An aspartate on one helix of the sigma D regulator from Oceanospirillales lay at the heart of the site this nanobody was modelled against. Two glutamates added to the negative charge nearby, while a methionine and a phenylalanine offered nonpolar surface. Every structure and binding effect described here was inferred by computation, and none was observed in the lab.

The target sequence: MLEKCNSAKERWGGVHKMIDGWLNERQQLIVQFCNLTASRPLDPDAAPLAEQLQGFCQVMMDYCSAGHFEIYEQLVAEAREFDDGGVEYASAVVPKLDALTGKCVDFNDRYDGSCTLEQLGKLPADLSLLGEILEERFQLEDQLIERLHTIHRETVTD

The starting nanobody: QVQLQESGGGLVAAGGSLRLSCAASGNSISKYIVGWYRQAPGKERELVASIFRSGRANYADSVKGRFTISRDNAKNTVYLAMASLKPEDTAVYYCAALGKSYYDRPPSDPETYDYWGQGTQVTVSS

Residues are numbered straight along each chain, without an antibody numbering scheme. At the start, the nanobody's I33 in CDR1 and F52 in CDR2 packed against that aspartate, the target's D62, and its R53 formed a salt bridge with it. The rest of the CDR2 contacts reached toward the target's E25 and E70, while CDR3 lay across the target's M61, S65 and F69. Each mutant was made from the best design so far, called the working design, and compared with it.

Y102→E, in CDR3, yielded a binder predicted to grip the target less firmly than the starting design. The tyrosine had packed on the target's M61, and with glutamate there the nanobody had no reliable pose. Trading an aromatic ring for a negative charge may have been a poor match for a methionine on an already acidic surface. The tyrosine stayed.

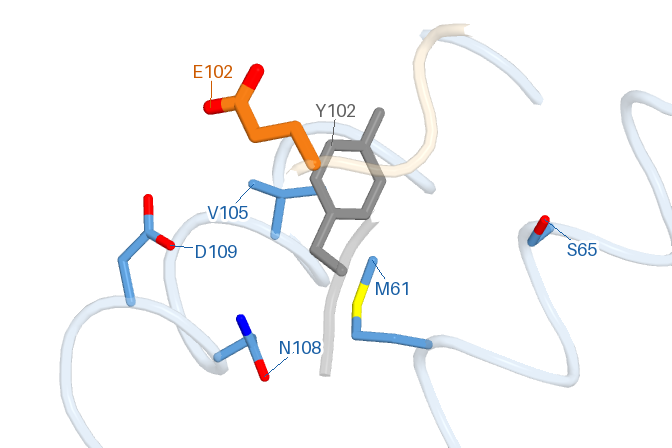
Y102→E near the target's M61, S65 and D109, with the old side chain in gray, the new one in orange and target residues in blue. The close-ups each come from a single predicted structure, whose polar contacts are dashed; the text follows the consensus of the predictions, so the two can differ.

Judged against the working design, the S101→N mutant had a firmer predicted hold. The CDR3 serine had hydrogen-bonded to D112 in a target loop, whereas the asparagine packed on the target's M61 and hydrogen-bonded to D62. The nanobody's Y103 also gained packing on the target's C64 and H68, with a hydrogen bond to the histidine. The longer amide seems to have helped settle CDR3 against the helix, and N101 joined the working design.

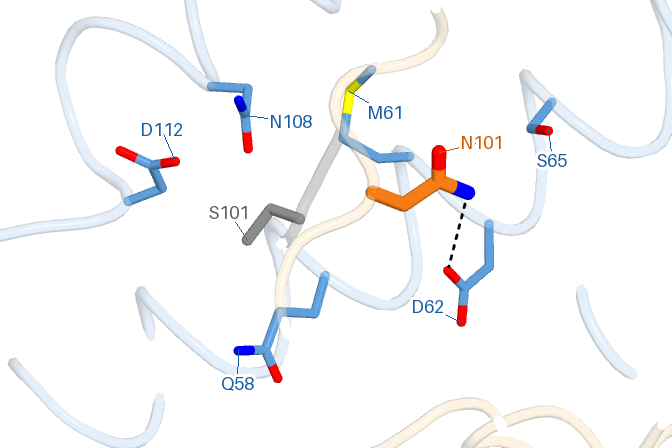
S101→N with the target's M61, D62, S65 and D112.

The predicted effect of P107→L, further along CDR3, was much weaker binding. The proline only grazed the target's S65, F69 and E70 in the working design, yet the leucine mutant could not be placed with confidence. Such light contact does not explain so large a loss. Proline's ring restricts the backbone, so its real job may have been to hold the loop in shape, and it was kept.

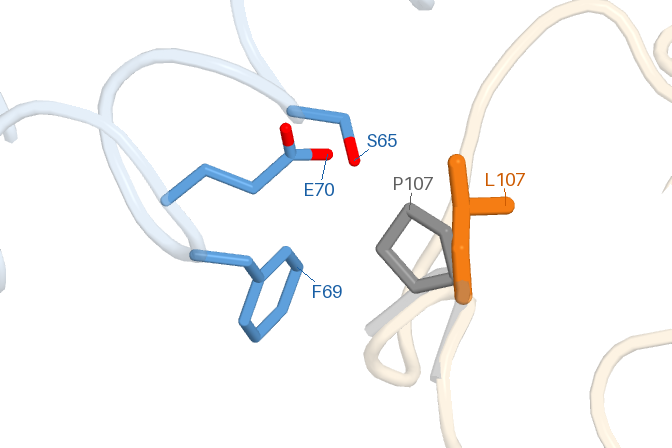
P107→L laid onto the earlier design's pose, beside the target's S65, F69 and E70.

The P106→R mutant was expected to bind far less tightly than the working design. This neighboring proline had packed on the target's F69, and no dependable pose emerged without it. Arginine might seem a natural choice for an acidic target, but here it replaced a compact, rigid ring that probably suited both the phenylalanine and the bend of the loop. P106 remained.

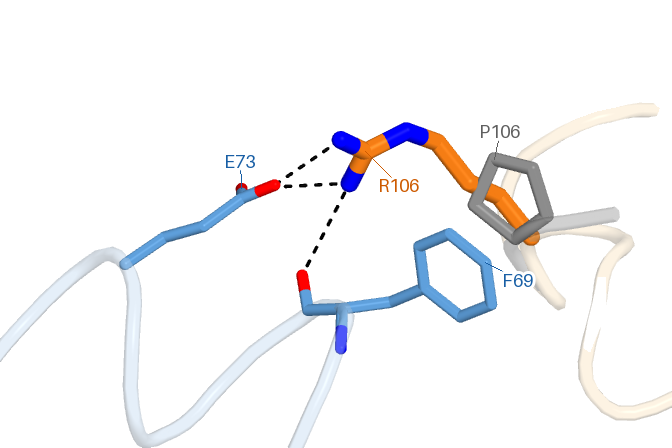
P106→R with the target's F69 and E73.

P107→D gave a binder with a much weaker modelled grip, and was discarded. The proline's faint contacts with the target's S65, F69 and E70 gave way to an uncertain pose. A carboxylate near E70 could have been repelled, but uncharged leucine had also fared badly, so the loss of proline was the simpler explanation.

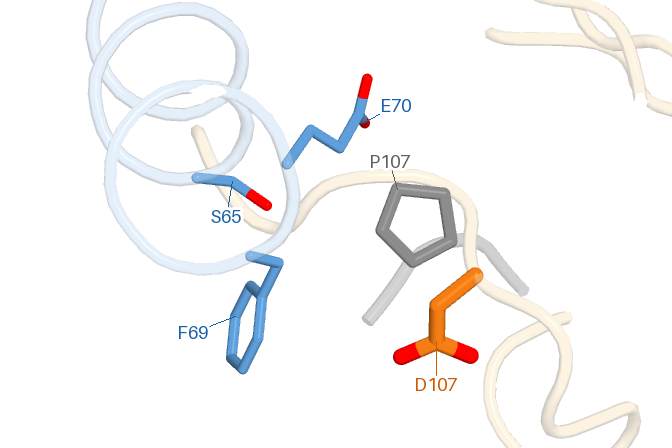
P107→D laid onto the earlier design's pose, near the target's S65, F69 and E70.

Against the working design, the predicted hold of N58→H/P107→W was far looser. The CDR2 asparagine had hydrogen-bonded to the target's E70, close to where the proline brushed the surface, and the double mutant had no trustworthy pose. Removing P107 could have been enough to account for this, which left histidine's own effect unknown. Neither substitution was kept.

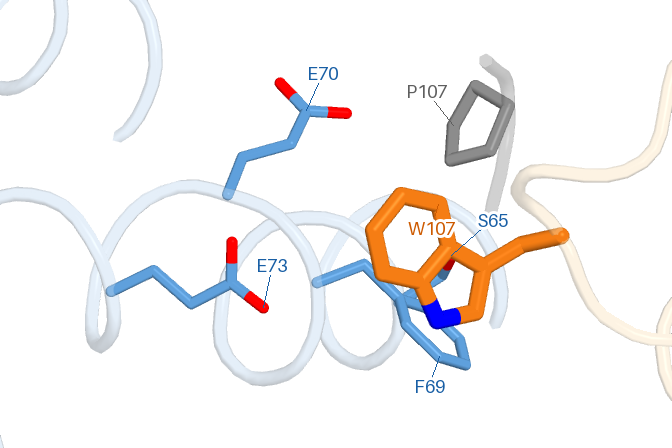
P107→W, from N58→H/P107→W, laid onto the earlier design's pose near the target's S65, F69, E70 and E73.

With R56→T in CDR2, computed binding became much weaker. The arginine had packed on the target's G21 and E25 and formed salt bridges with both E25 and E70. Threonine has neither the reach nor the positive charge to link those glutamates, which plausibly explains why the mutant found no settled position. The arginine stayed.

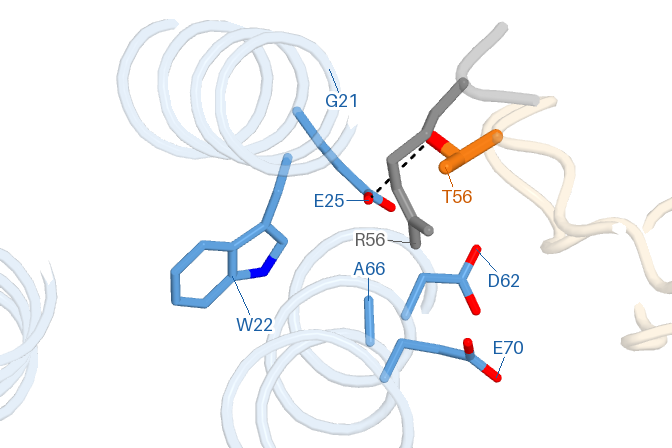
R56→T among the target's G21, E25, D62 and E70.

The Y103→L mutant was predicted to bind more tightly than the working design. The CDR3 tyrosine had spread over the target's M61, C64, S65, H68, F69, T101 and V105, hydrogen-bonding to H68. Leucine kept only the packing on M61, C64 and S65, and the nanobody's N101 lost its packing on M61 too. The contacts alone therefore did not explain the gain. Perhaps an aliphatic side chain sat more comfortably in this patch than a large, rigid ring. L103 was carried forward.

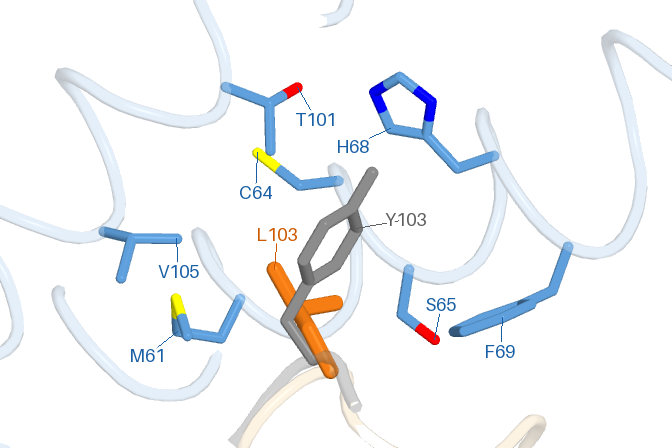
Y103→L with the target's M61, C64, S65, H68, F69, T101 and V105.

R105→K, in CDR3, produced a binder predicted to grip about as firmly as the working design. Both arginine and lysine only brushed the target's F69. Exchanging one long, positive side chain for another at the margin of the interface apparently mattered little, and the working design kept its arginine.

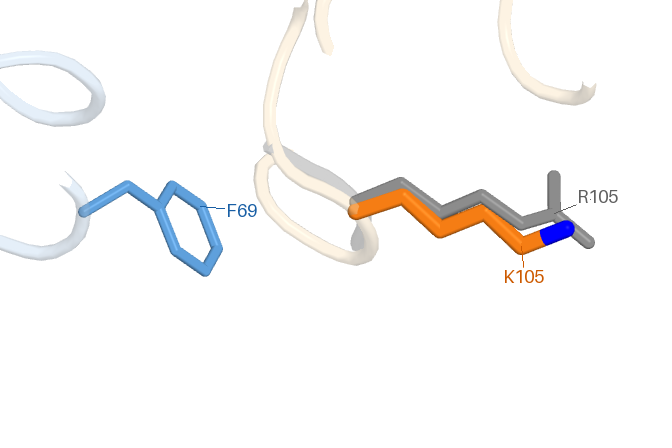
R105→K beside the target's F69.

The modelled hold of the P106→M mutant was far looser than that of the working design. The proline's packing on the target's F69 was replaced by no convincing pose at all. Methionine usually packs well against aromatic rings, so nonpolar character was evidently not enough. Taken with the arginine result, this pointed to proline's shape or stiffness, and P106 was retained.

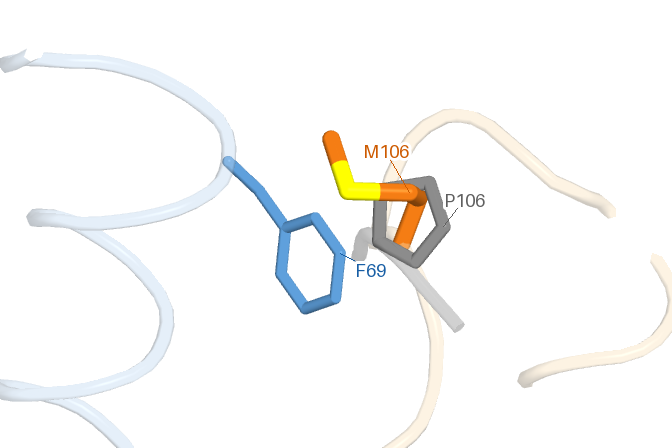
P106→M laid onto the earlier design's pose, next to the target's F69.

The expected effect of R53→K, in CDR2, was a large drop in binding. The arginine had packed on and hydrogen-bonded to the target's Q58 while forming its salt bridge with D62. Lysine preserved the charge, but the mutant could not be docked reliably. Arginine's broad, flat guanidinium group can serve several partners at once, and lysine's single amine probably could not do the same here. R53 stayed.

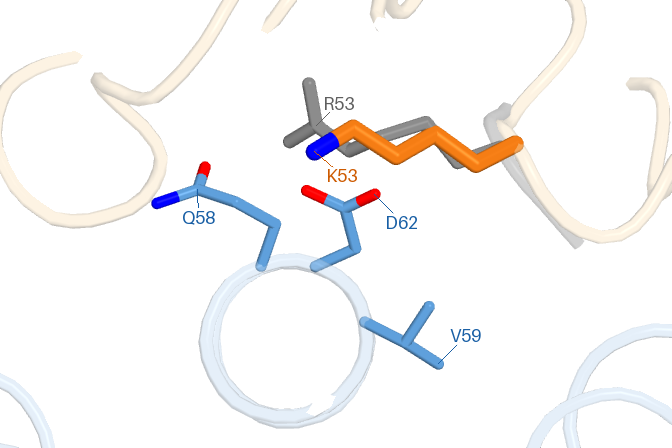
R53→K laid onto the earlier design's pose, with the target's Q58, V59 and D62.

The S54→Q/R105→V mutant was predicted to bind much less tightly than the working design, and was dropped. The CDR2 serine had packed on and hydrogen-bonded to the target's E25 and made a backbone hydrogen bond with Q28, while the arginine had scarcely reached F69. The mutant's pose was uncertain. Crowding from the larger glutamine is a reasonable suspicion, but valine also removed a charge and added a branched side chain to CDR3, so the two effects could not be separated.

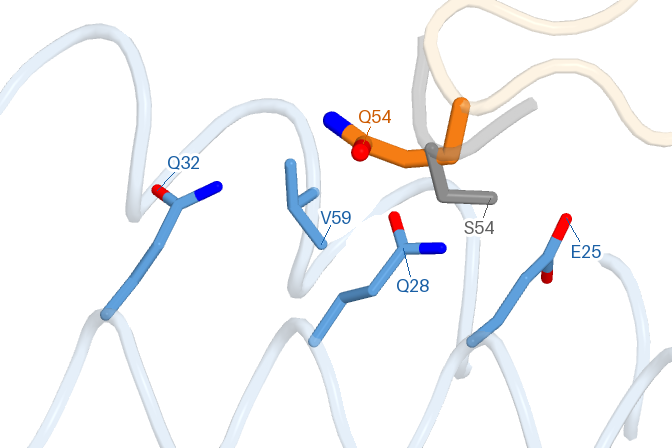
S54→Q, from S54→Q/R105→V, with the target's E25, Q28, Q32 and V59.

L103→M yielded a binder with a firmer predicted grip than the working design. Methionine kept leucine's packing on the target's M61, C64 and S65 and extended it to the target's H68 and T101. Long, unbranched and flexible, it seemed to recover some of tyrosine's reach without the stiff ring. M103 entered the working design.

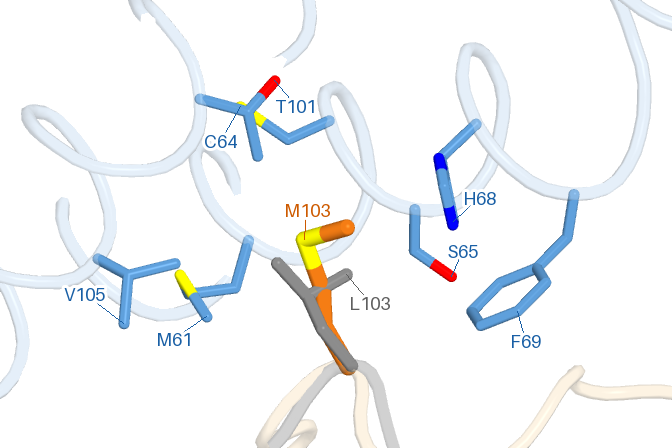
L103→M with the target's M61, C64, S65, H68, F69, T101 and V105.

Next to the working design, R53→N/P107→R had a far looser computed hold. The nanobody's R53 had packed on the target's Q58 and paired with D62, and P107 by now packed on F69. With both replaced, no credible pose remained. Each position had already proved sensitive on its own, so either substitution could have been responsible, and neither was adopted.

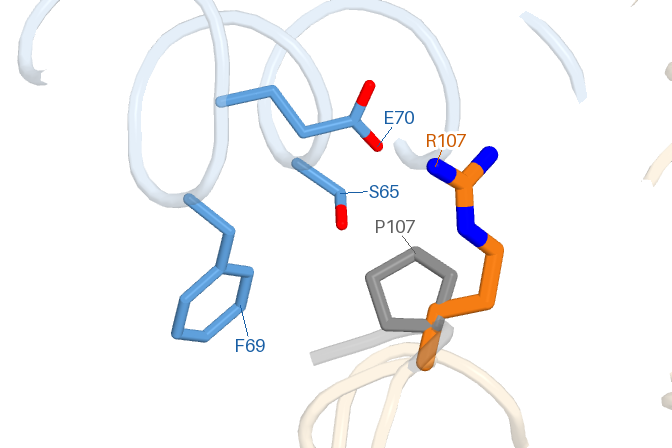
P107→R, from R53→N/P107→R, laid onto the earlier design's pose near the target's S65, F69 and E70.

F52→Y/Y102→L was predicted to make binding much weaker. The new CDR2 tyrosine packed on the target's D62 as phenylalanine had and added a hydrogen bond to E70, but the nanobody's N58 lost its own bond to that glutamate. In CDR3, Y102 had lightly touched the target's M61 and D112, and leucine made no lasting contact. The new hydroxyl may simply have displaced an existing partner, though the loss could not be assigned to either substitution. Both were left behind.

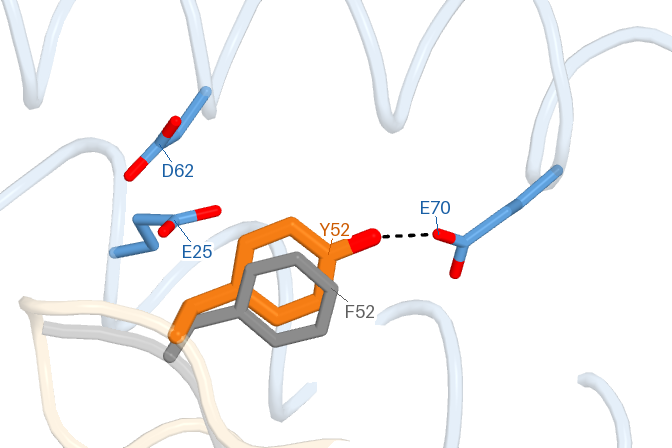
F52→Y, from F52→Y/Y102→L, with the target's E25, D62 and E70.

The G99→Q/R105→K mutant, with both substitutions in CDR3, was expected to bind more tightly than the working design. Glycine had just touched the target's Q58, glutamine made no steady contact, and lysine brushed F69 as arginine had. The differences lay elsewhere: the nanobody's R53 gained a backbone hydrogen bond with the target's D62, and its N101 switched its hydrogen bond from D62 to S65. R105→K alone had been about neutral in an earlier design, hinting that glutamine adjusted the loop, but G99→Q was never tested separately. Both substitutions were kept.

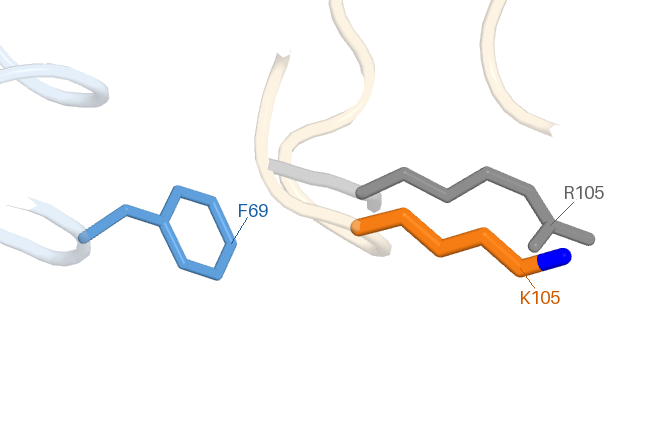
R105→K, from G99→Q/R105→K, beside the target's F69.

That mutant was the best design overall. It differed from the start by G99→Q/S101→N/Y103→M/R105→K, all in CDR3, and was predicted to bind far more tightly, with a confidently modelled interface.

The final nanobody: QVQLQESGGGLVAAGGSLRLSCAASGNSISKYIVGWYRQAPGKERELVASIFRSGRANYADSVKGRFTISRDNAKNTVYLAMASLKPEDTAVYYCAALQKNYMDKPPSDPETYDYWGQGTQVTVSS

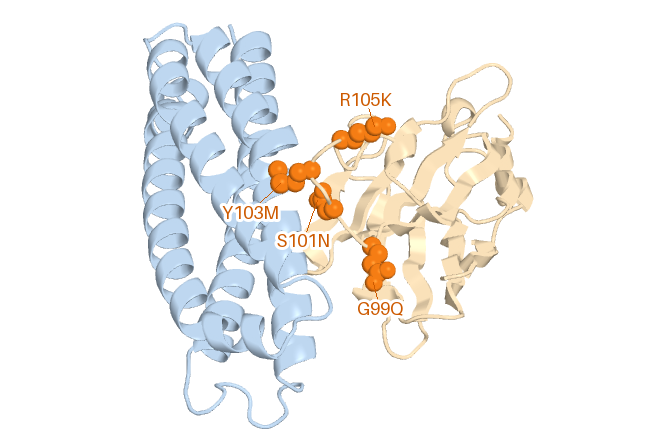
The final complex, with the target in pale blue, the nanobody in pale orange and the side chains that differ from the start as orange spheres.

For the acidic part of this target, the predictions favored keeping the nanobody's arginines: R53 against the target's Q58 and D62, and R56 against G21 and E25. Around them, the final model had the nanobody's I33 and F52 packed on the target's D62, the small, polar S54 bonded to E25 and Q28, and N58 bonded to E70. In CDR3, K100 formed a salt bridge with the target's D112, and the amide of N101 reached S65.

For the target's patch of M61, C64, S65, H68, F69 and T101, the predictions favored a flexible, nonpolar side chain at nanobody position 103, with methionine ahead of leucine and leucine ahead of tyrosine. They also favored prolines at nanobody positions 106 and 107, beside the target's F69, while position 105 accepted arginine or lysine. They argued against replacing either proline, shortening R56, putting glutamate in place of Y102, or assuming that lysine could stand in for R53.